# Swapping side chains in a nanobody against LtfC/p132/Gp6

The target is the LtfC/p132/Gp6 beta-sandwich domain-containing protein, or possibly one domain of it.

Target sequence: MTATWRKQEPDVIPLTLWAGEDFVRELVFDGLVGGIPADSTITLKLFDGTGPDAAEIGSWPASIVGTDVKWSVDHAVADAIPTPGGYRLMMTVPNPGTPSNPTVERCLALGKLVRK

Starting nanobody, numbered sequentially along the chain: QVQLQESGGGLVQPGGSLRLSCAASGSISKIFIMGWYRQAPGKQREQVATITSNGRAKYADSVKGRFTISRDNAKNTVYLQMNSLKPEDTAVYYCNAIYETPGGYTENSWGQGTQVTVSS

Predicted complex (target, then binder):
Amino acid sequence: MTATWRKQEPDVIPLTLWAGEDFVRELVFDGLVGGIPADSTITLKLFDGTGPDAAEIGSWPASIVGTDVKWSVDHAVADAIPTPGGYRLMMTVPNPGTPSNPTVERCLALGKLVRK
Amino acid sequence: QVQLQESGGGLVQPGGSLRLSCAASGSISKIFIMGWYRQAPGKQREQVATITSNGRAKYADSVKGRFTISRDNAKNTVYLQMNSLKPEDTAVYYCNAIYETPGGYTENSWGQGTQVTVSS
């Protein structure tokens, strides 16, 4: 008999920035009964590569309403992000009743950051 | 909100050297990237060099081996050492910073520019 750890793995998909366009994206989050917990955050973190030593080069918090998760980033900011690179879609959720770990952080998705 | 102050431009003969500096001040949580761009009359602004907070530098092909970018994170200052200058390096040089605001958003800011003229 073998014990295994259960973990929902992040999606691995590329993220494309379109030159000269505002970054407008929506994520429909459907996997939690009752929606996204209050005071949760969802942030696109951008990096200068995909490896563990990559430097953070941007942080784009989402607007969250119910289960609607949206970004609207001015193209002047988005155009300044160097590519190719990497990203991680990070979620934090309050963890009340656990003082030693008051928030839970999860990677929802990660991948290459490219520009077309 | 965030001000970038360039210095170190000027007139120099071909083969000469200049060192540009740019200091960032204002309401900054952290600076992700600092860099130098340049624009000659009638041309589009082009990237010259950028450097991340962990010291990773990137250079335009036209300046590799001649220019060196460096960064002092404690002073929020970026430097561009320009050696073996050529007339085609003549341009206004602009500092750029990509930074995090206290509210957690990513913004960028540009300096006013400093003229570099390479002329015999």
């Amino acid at each position: 008999m073998t014990a295994t750890w259960r973990k929902q793995e992040p999606d691995v998909i590329p993220l494309t920035l379109w030159a000269g366009e505002d970054f407008v994206r929506e994520l429909v989050f459907d996997g939690l009964v009752g929606g996204i917990p209050a005071d949760s955050t969802i942030t696109l973190k951008l990096f200068d590569g995909t490896g563990p030593d990559a430097a953070e080069i941007g942080s784009w918090p989402a607007s969250i309403v119910g289960t609607d998760v949206k970004w609207s980033v001015d193209h002047a900011v988005a155009d300044a992000i160097p590519t190719p690179g990497g990203y991680r879609l990070m979620m934090t959720v309050p963890n009340p009743g656990t003082p030693s770990n008051p928030t839970v952080e999860r990677c929802l998705a990660l991948g290459k950051l490219v520009r077309k | 909100q965030v001000q970038l102050q360039e210095s170190g431009g000027g007139l120099v003969q071909p083969g000469g050297s200049l060192r540009l500096s740019c200091a960032a001040s204002g309401s900054i949580s952290k600076i992700f990237i600092m860099g130098w761009y340049r624009q000659a009359p009638g041309k589009q602004r082009e990237q010259v060099a950028t450097i991340t907070s962990n010291g990773r530098a990137k250079y335009a092909d036209s300046v590799k081996g001649r220019f060196t970018i460096s960064r002092d994170n404690a002073k929020n200052t970026v430097y561009l050492q320009m050696n073996s200058l050529k007339p085609e390096d003549t341009a206004v040089y602009y500092c750029n910073a990509i930074y995090e605001t206290p509210g957690g958003y990513t913004e960028n800011s540009w300096g006013q520019g400093t003229q570099v003229t390479v002329s015999s």

Every structure and binding change here was computed, and none was observed in an experiment.

## Phenylalanine 32 to valine, glycine 104 to leucine

With these swaps, the binder was predicted to grip more loosely than the reference, meaning the best design so far (here, the starting nanobody). In its CDR1 loop, Phe32 had rested on the target's Glu56, Ile57 and Gly58, while Gly104 in CDR3 had grazed the target's Ser59 and Pro61. The variant could not be placed reliably, leaving its contacts unknown and the blame undivided.

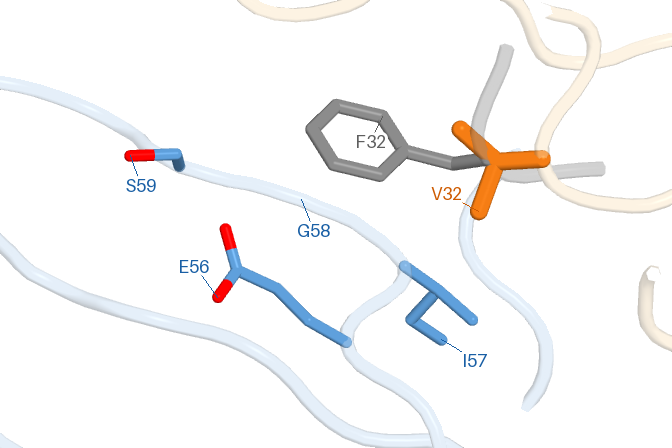
Phenylalanine 32 to valine near target Glu56 to Ser59, with the old side chain gray, the new one orange and target residues blue. Each close-up shows one of several predicted models, with close polar atoms joined by dashes; the text counts only contacts that most of the models share.

## Lysine 30 to alanine

In simulations, this variant was predicted to bind less favorably than the reference. Lys30 in CDR1 had formed a salt bridge with the target's Glu56. No trustworthy structure emerged, but alanine is short and uncharged, so losing that pairing was the likely cost.

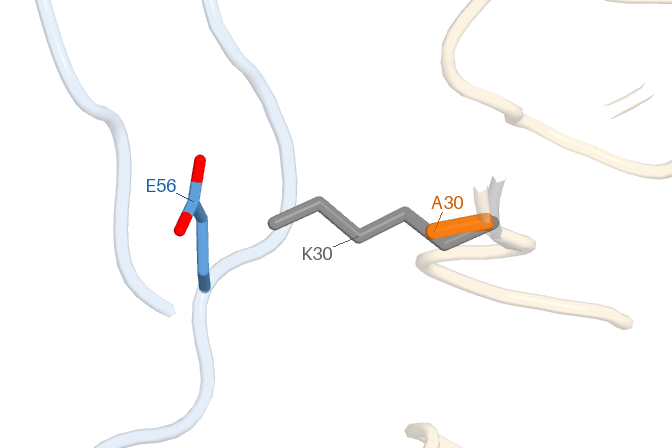
Lysine 30 to alanine beside target Glu56.

## Asparagine 54 to serine

Predicted affinity stayed about level with the reference. Asn54 in CDR2 had leaned on the target's Ala55, whereas serine hydrogen bonded to the target's Asp48. The binder's Arg56 gained a hydrogen bond to the Asp48 backbone, and its Asn108 lost one to the backbone of target Ala76. These changes may have cancelled out, and the reference stood.

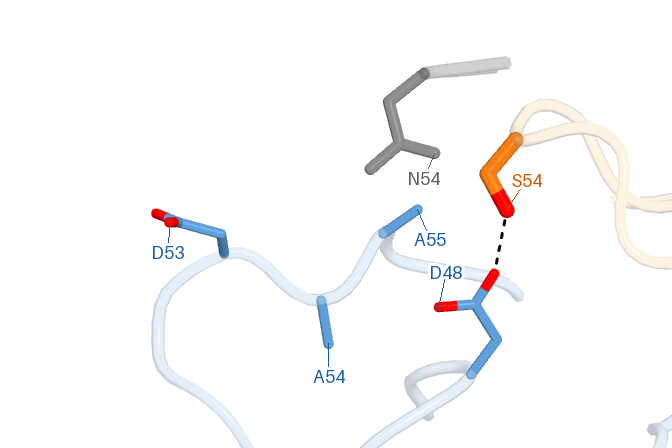
Asparagine 54 to serine near target Asp48, Asp53, Ala54 and Ala55.

## Phenylalanine 32 to alanine, glycine 104 to leucine

This pair loosened the modelled grip relative to the reference, and the binder's position was uncertain. Alanine offered only a methyl group where a ring had covered the target's Glu56 to Gly58. That was a plausible loss, but leucine at 104 again confounded the comparison.

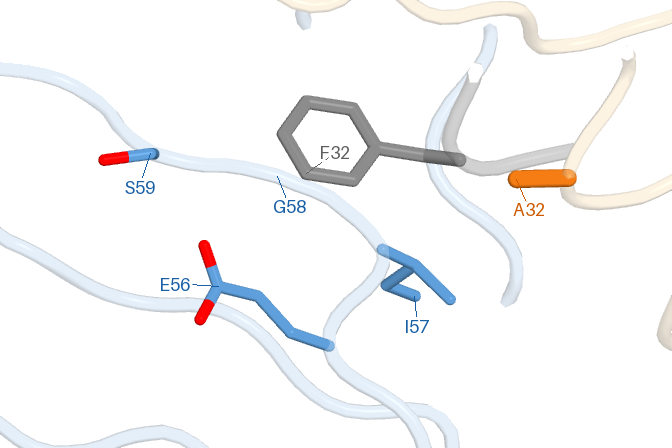
Phenylalanine 32 to alanine near target Glu56 to Ser59.

## Asparagine 96 to phenylalanine

The simulated complex was more favorable with this swap, and the variant became the reference. Asn96, at the base of CDR3, had made no lasting contact with the target. Phenylalanine just reached Ala80 on the target's helix. A nonpolar ring suits alanine's methyl group, though so light a touch may not explain the whole gain.

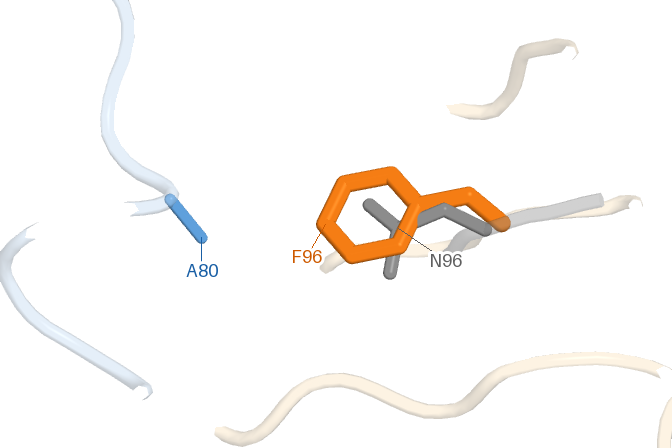
Asparagine 96 to phenylalanine beside target Ala80.

## Phenylalanine 32 to tyrosine, asparagine 108 to alanine

Against the new reference, these swaps sharply lowered predicted affinity. Tyrosine added a hydroxyl to the ring lying over the target's Glu56 to Gly58. Alanine removed the CDR3 amide that had hydrogen bonded to the backbone of target Ala76. With no dependable structure, either change could have been responsible.

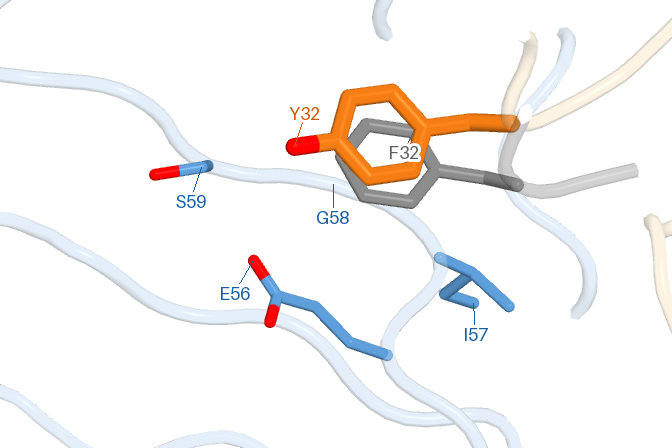
Phenylalanine 32 to tyrosine near target Glu56 to Ser59.

## Isoleucine 33 to valine

This swap was predicted to tighten the grip, and it joined Phe96 in the reference. Ile33 in CDR1 had touched the target's Ile57 and Pro82, while valine kept only Ile57. The lost contact did not explain a gain. Perhaps the shorter side chain, still branched and hydrophobic, fitted more comfortably.

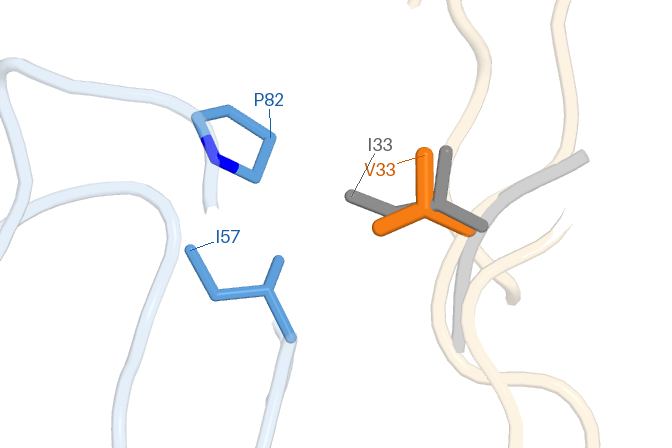
Isoleucine 33 to valine near target Ile57 and Pro82.

## Phenylalanine 32 to tyrosine

On its own, this swap gave less favorable simulated binding than the reference. Tyrosine covered the same target residues, Glu56, Ile57 and Gly58. Elsewhere, the binder's Val33 reached Pro82, its Thr52 hydrogen bonded to Asp48, and its Lys58 bonded to the Pro84 backbone. Thr52 also left the target's Ala55, and binder Asn108 left Ala80.

This reshuffle gave no clear explanation. One possibility was that the hydroxyl gave up water without finding a partner.

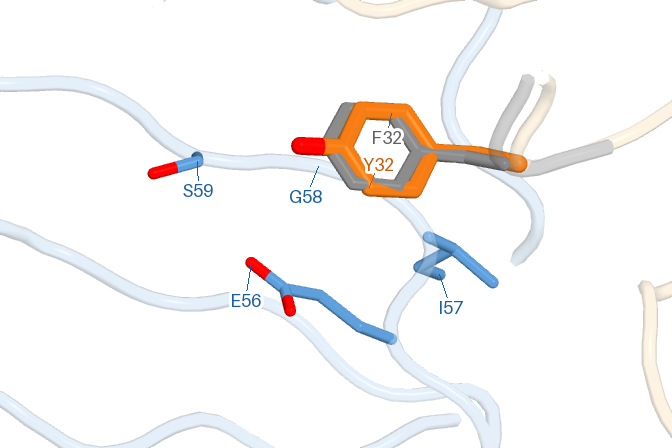
Phenylalanine 32 to tyrosine over target Glu56 to Ser59.

## Glycine 104 to leucine

Computed affinity fell below the reference. Like glycine, leucine only brushed the target's Ser59 and Pro61, so its bulk bought no new contact and may have hindered the loop. Since this swap cost something by itself, the earlier losses with valine and alanine at 32 could not be pinned on that position alone.

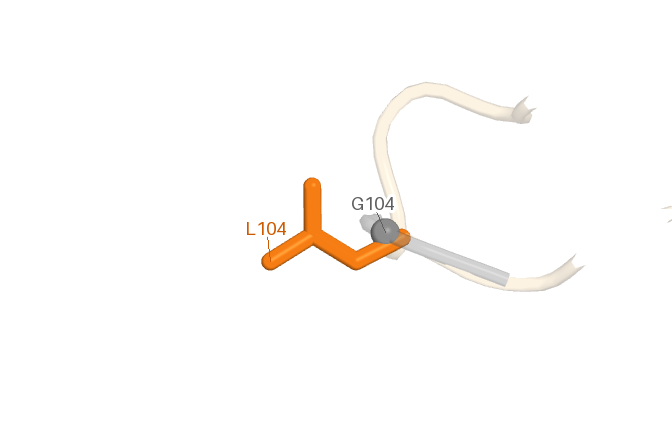
Glycine 104 to leucine, with no target residue near enough to draw.

## Phenylalanine 32 to tyrosine, phenylalanine 96 to asparagine

The binder was expected to hold far more loosely than the reference, and its placement was unresolved. In the reference, Phe32 lay over the target's Glu56 to Gly58, and Phe96 had settled against Ala80. Both swaps went against single-swap results, so their costs probably combined.

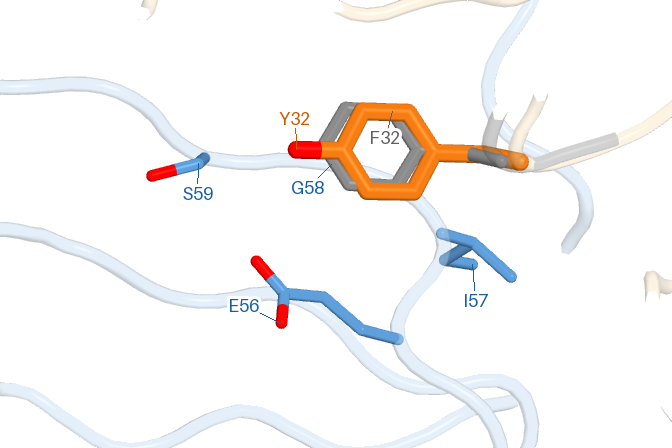
Phenylalanine 32 to tyrosine near target Glu56 to Ser59.

## Valine 33 to phenylalanine, threonine 106 to serine

This variant was computed to bind much less favorably than the reference and had no convincing position on the target. Val33 had sat against the target's Ile57, where a ring might have been too large. Thr106 in CDR3 had touched the target's Gly58 and hydrogen bonded to the Ser59 backbone. Serine kept the hydroxyl but lacked the methyl that could help seat it. The two effects could not be separated.

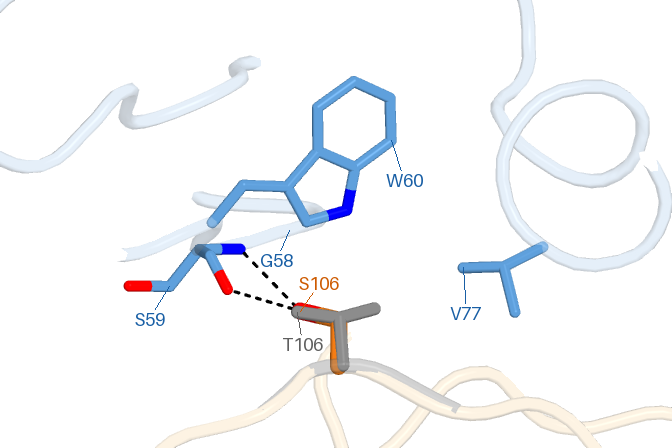
Threonine 106 to serine near target Gly58, Ser59, Trp60 and Val77.

## Isoleucine 98 to leucine, tyrosine 105 to aspartate

Together, these CDR3 swaps raised predicted affinity, and both entered the reference. Ile98 had contacted the target's Ala80, Ile81 and Pro82, and leucine kept Ala80 and Ile81. Aspartate stayed against the target's Pro61, as tyrosine had.

The binder's Val33 regained Pro82, while its Thr52 traded Ala55 for Ile57 and a hydrogen bond to Asp48. Binder Asn108 lost contact with Ala80. The interface may have settled into a better fit, but neither swap could take sole credit.

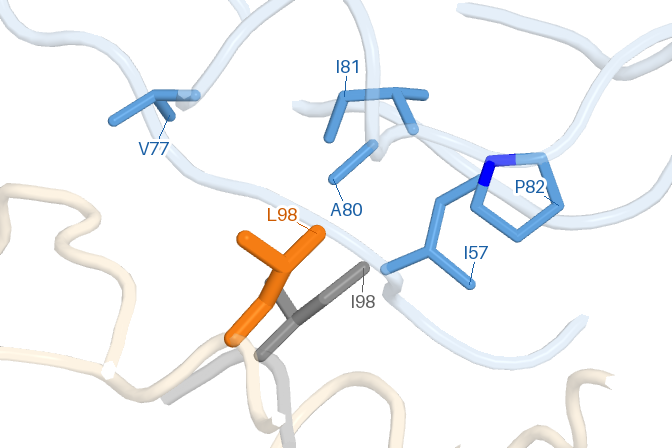
Isoleucine 98 to leucine among target Ile57, Val77, Ala80, Ile81 and Pro82.

## Aspartate 105 to glutamine

This single swap left the modelled grip far looser than the reference's. Glutamine still touched the target's Pro61, but neighboring binder residue Gly104 lost its backbone hydrogen bond to target Ser59. The binder's Asn108 regained its bond to the Ala76 backbone, apparently without compensating. Aspartate's short, charged side chain may have helped hold the loop against the target's strand.

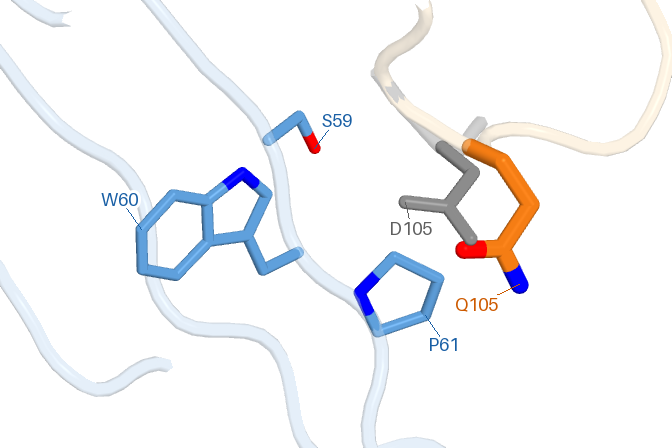
Aspartate 105 to glutamine near target Ser59, Trp60 and Pro61.

## Phenylalanine 32 to arginine, threonine 106 to tyrosine

Simulated binding was far less favorable than the reference's, with no reliable arrangement of the complex. Phe32 had spanned the target's Glu56 through Ser59. Thr106 had touched the target's Val77 and hydrogen bonded to the Ser59 backbone through both its own backbone and its side chain. A flexible, charged arginine and a bulky tyrosine may each have disrupted that close fit.

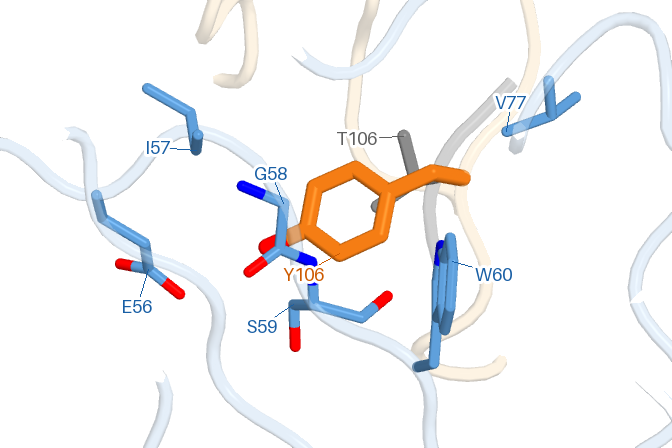
Threonine 106 to tyrosine, laid onto the earlier design's pose, near target Glu56 to Trp60 and Val77.

## Glycine 104 to alanine

Predicted affinity remained near baseline, and the reference kept glycine. Alanine preserved the hydrogen bond from the binder's backbone to target Ser59. That bond needs no side chain, and a methyl group, unlike leucine earlier, seemed small enough to be tolerated.

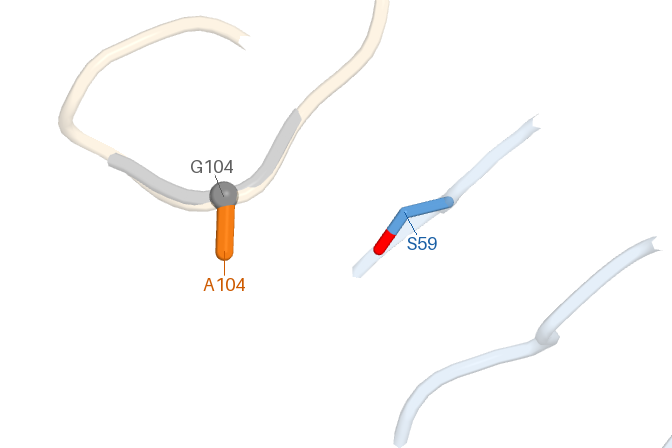
Glycine 104 to alanine beside target Ser59.

## Asparagine 54 to lysine, asparagine 108 to methionine

With both swaps, the binder was predicted to grip more tightly, and this variant became the reference. Lys54 kept asparagine's hydrogen bond to the backbone of target Asp53 and its contact with Ala55. Asn108 had been touching the target's Val77, whereas methionine lay against Ala76 and Ala80.

Methionine's flexible, nonpolar chain plausibly suited those helix alanines, and lysine's charge may have suited the acidic loop. Neither was tested alone.

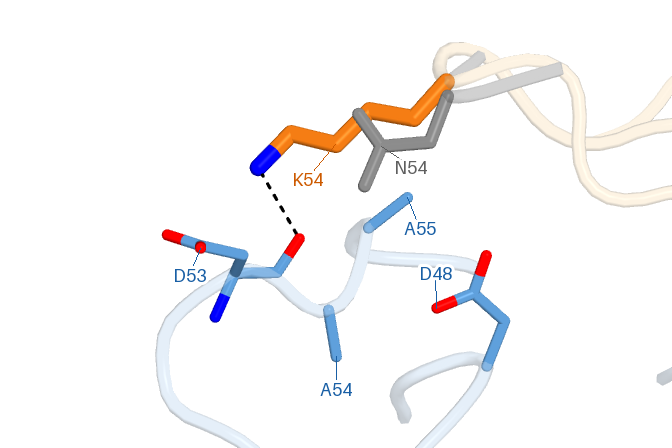
Asparagine 54 to lysine near target Asp48, Asp53, Ala54 and Ala55.

## Arginine 56 to glycine, glycine 104 to serine

In simulations, this variant was predicted to bind about as favorably as the reference, which was retained. Arg56 in CDR2 had rested on the target's Asp48 and hydrogen bonded to its backbone, while glycine hardly reached it. Ser104 kept the backbone bond to target Ser59. The arginine's contacts may have been worth little, unless serine offset their loss.

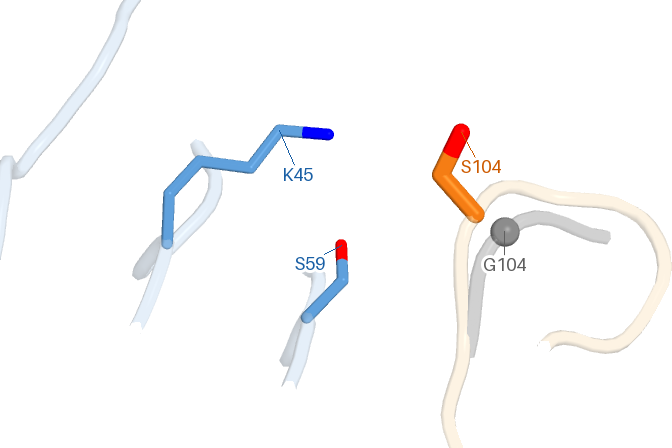
Glycine 104 to serine near target Lys45 and Ser59.

## Leucine 98 to glutamate, threonine 106 to isoleucine

These swaps cut predicted affinity far below the reference and left the binder's position in doubt. Leu98 had nestled against the target's Val77, Ala80 and Ile81, a nonpolar patch where a charge would probably be costly. Isoleucine at 106 lacked the hydroxyl that had bonded to the backbone of target Ser59. Either could have caused the drop.

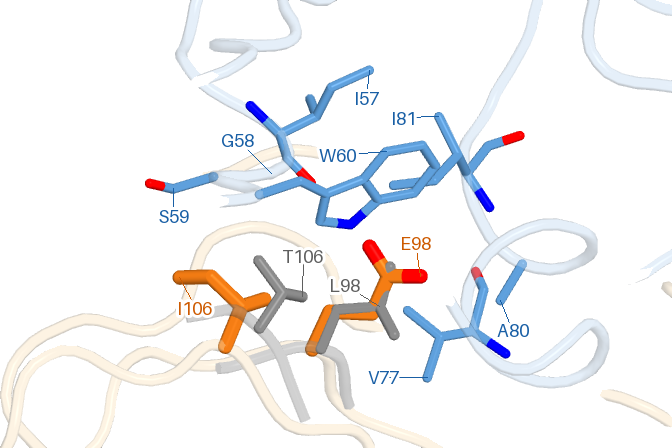
Threonine 106 to isoleucine and leucine 98 to glutamate, laid onto the earlier design's pose, near target Ile57 to Trp60, Val77, Ala80 and Ile81.

## The final design

The best design overall carried Val33, Lys54, Phe96, Leu98, Asp105 and Met108. It was predicted to bind far better than the starting nanobody, and its interface was modelled with confidence.

Final sequence: QVQLQESGGGLVQPGGSLRLSCAASGSISKIFVMGWYRQAPGKQREQVATITSKGRAKYADSVKGRFTISRDNAKNTVYLQMNSLKPEDTAVYYCFALYETPGGDTEMSWGQGTQVTVSS

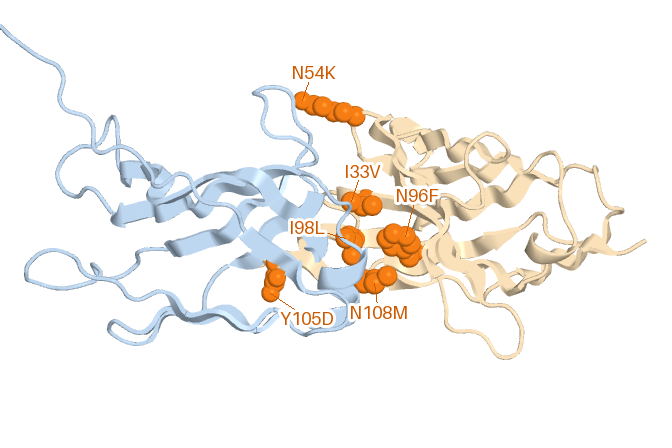
The final complex, with the target pale blue, the binder pale orange and side chains that differ from the start as orange spheres.

## What this target wants from a binder

Along the target's Glu56 to Pro61 stretch, the predictions favored a close fit. On the binder, that meant lysine at 30 to pair with Glu56, phenylalanine at 32 to lie over the strand, and a compact valine at 33 against Ile57 and Pro82. In CDR3, they favored a small residue at 104 and threonine at 106, both hydrogen bonding to Ser59, with aspartate between them. Every variant that replaced Thr106 fared far worse, though each carried a second swap.

Around the target's Ala76, Val77, Ala80 and Ile81, the predictions favored nonpolar side chains: Phe96, Leu98 and Met108. Only Phe96 was shown to help on its own. The acidic loop around target Asp48 and Asp53, met by the binder's Thr52, Lys54 and Arg56, looked more forgiving, at least at 54 and 56.

Single swaps argued against alanine at 30, tyrosine at 32, leucine at 104 and especially glutamine at 105. Paired swaps suggested, less firmly, avoiding a large ring at 33 or a charge at 32 or 98.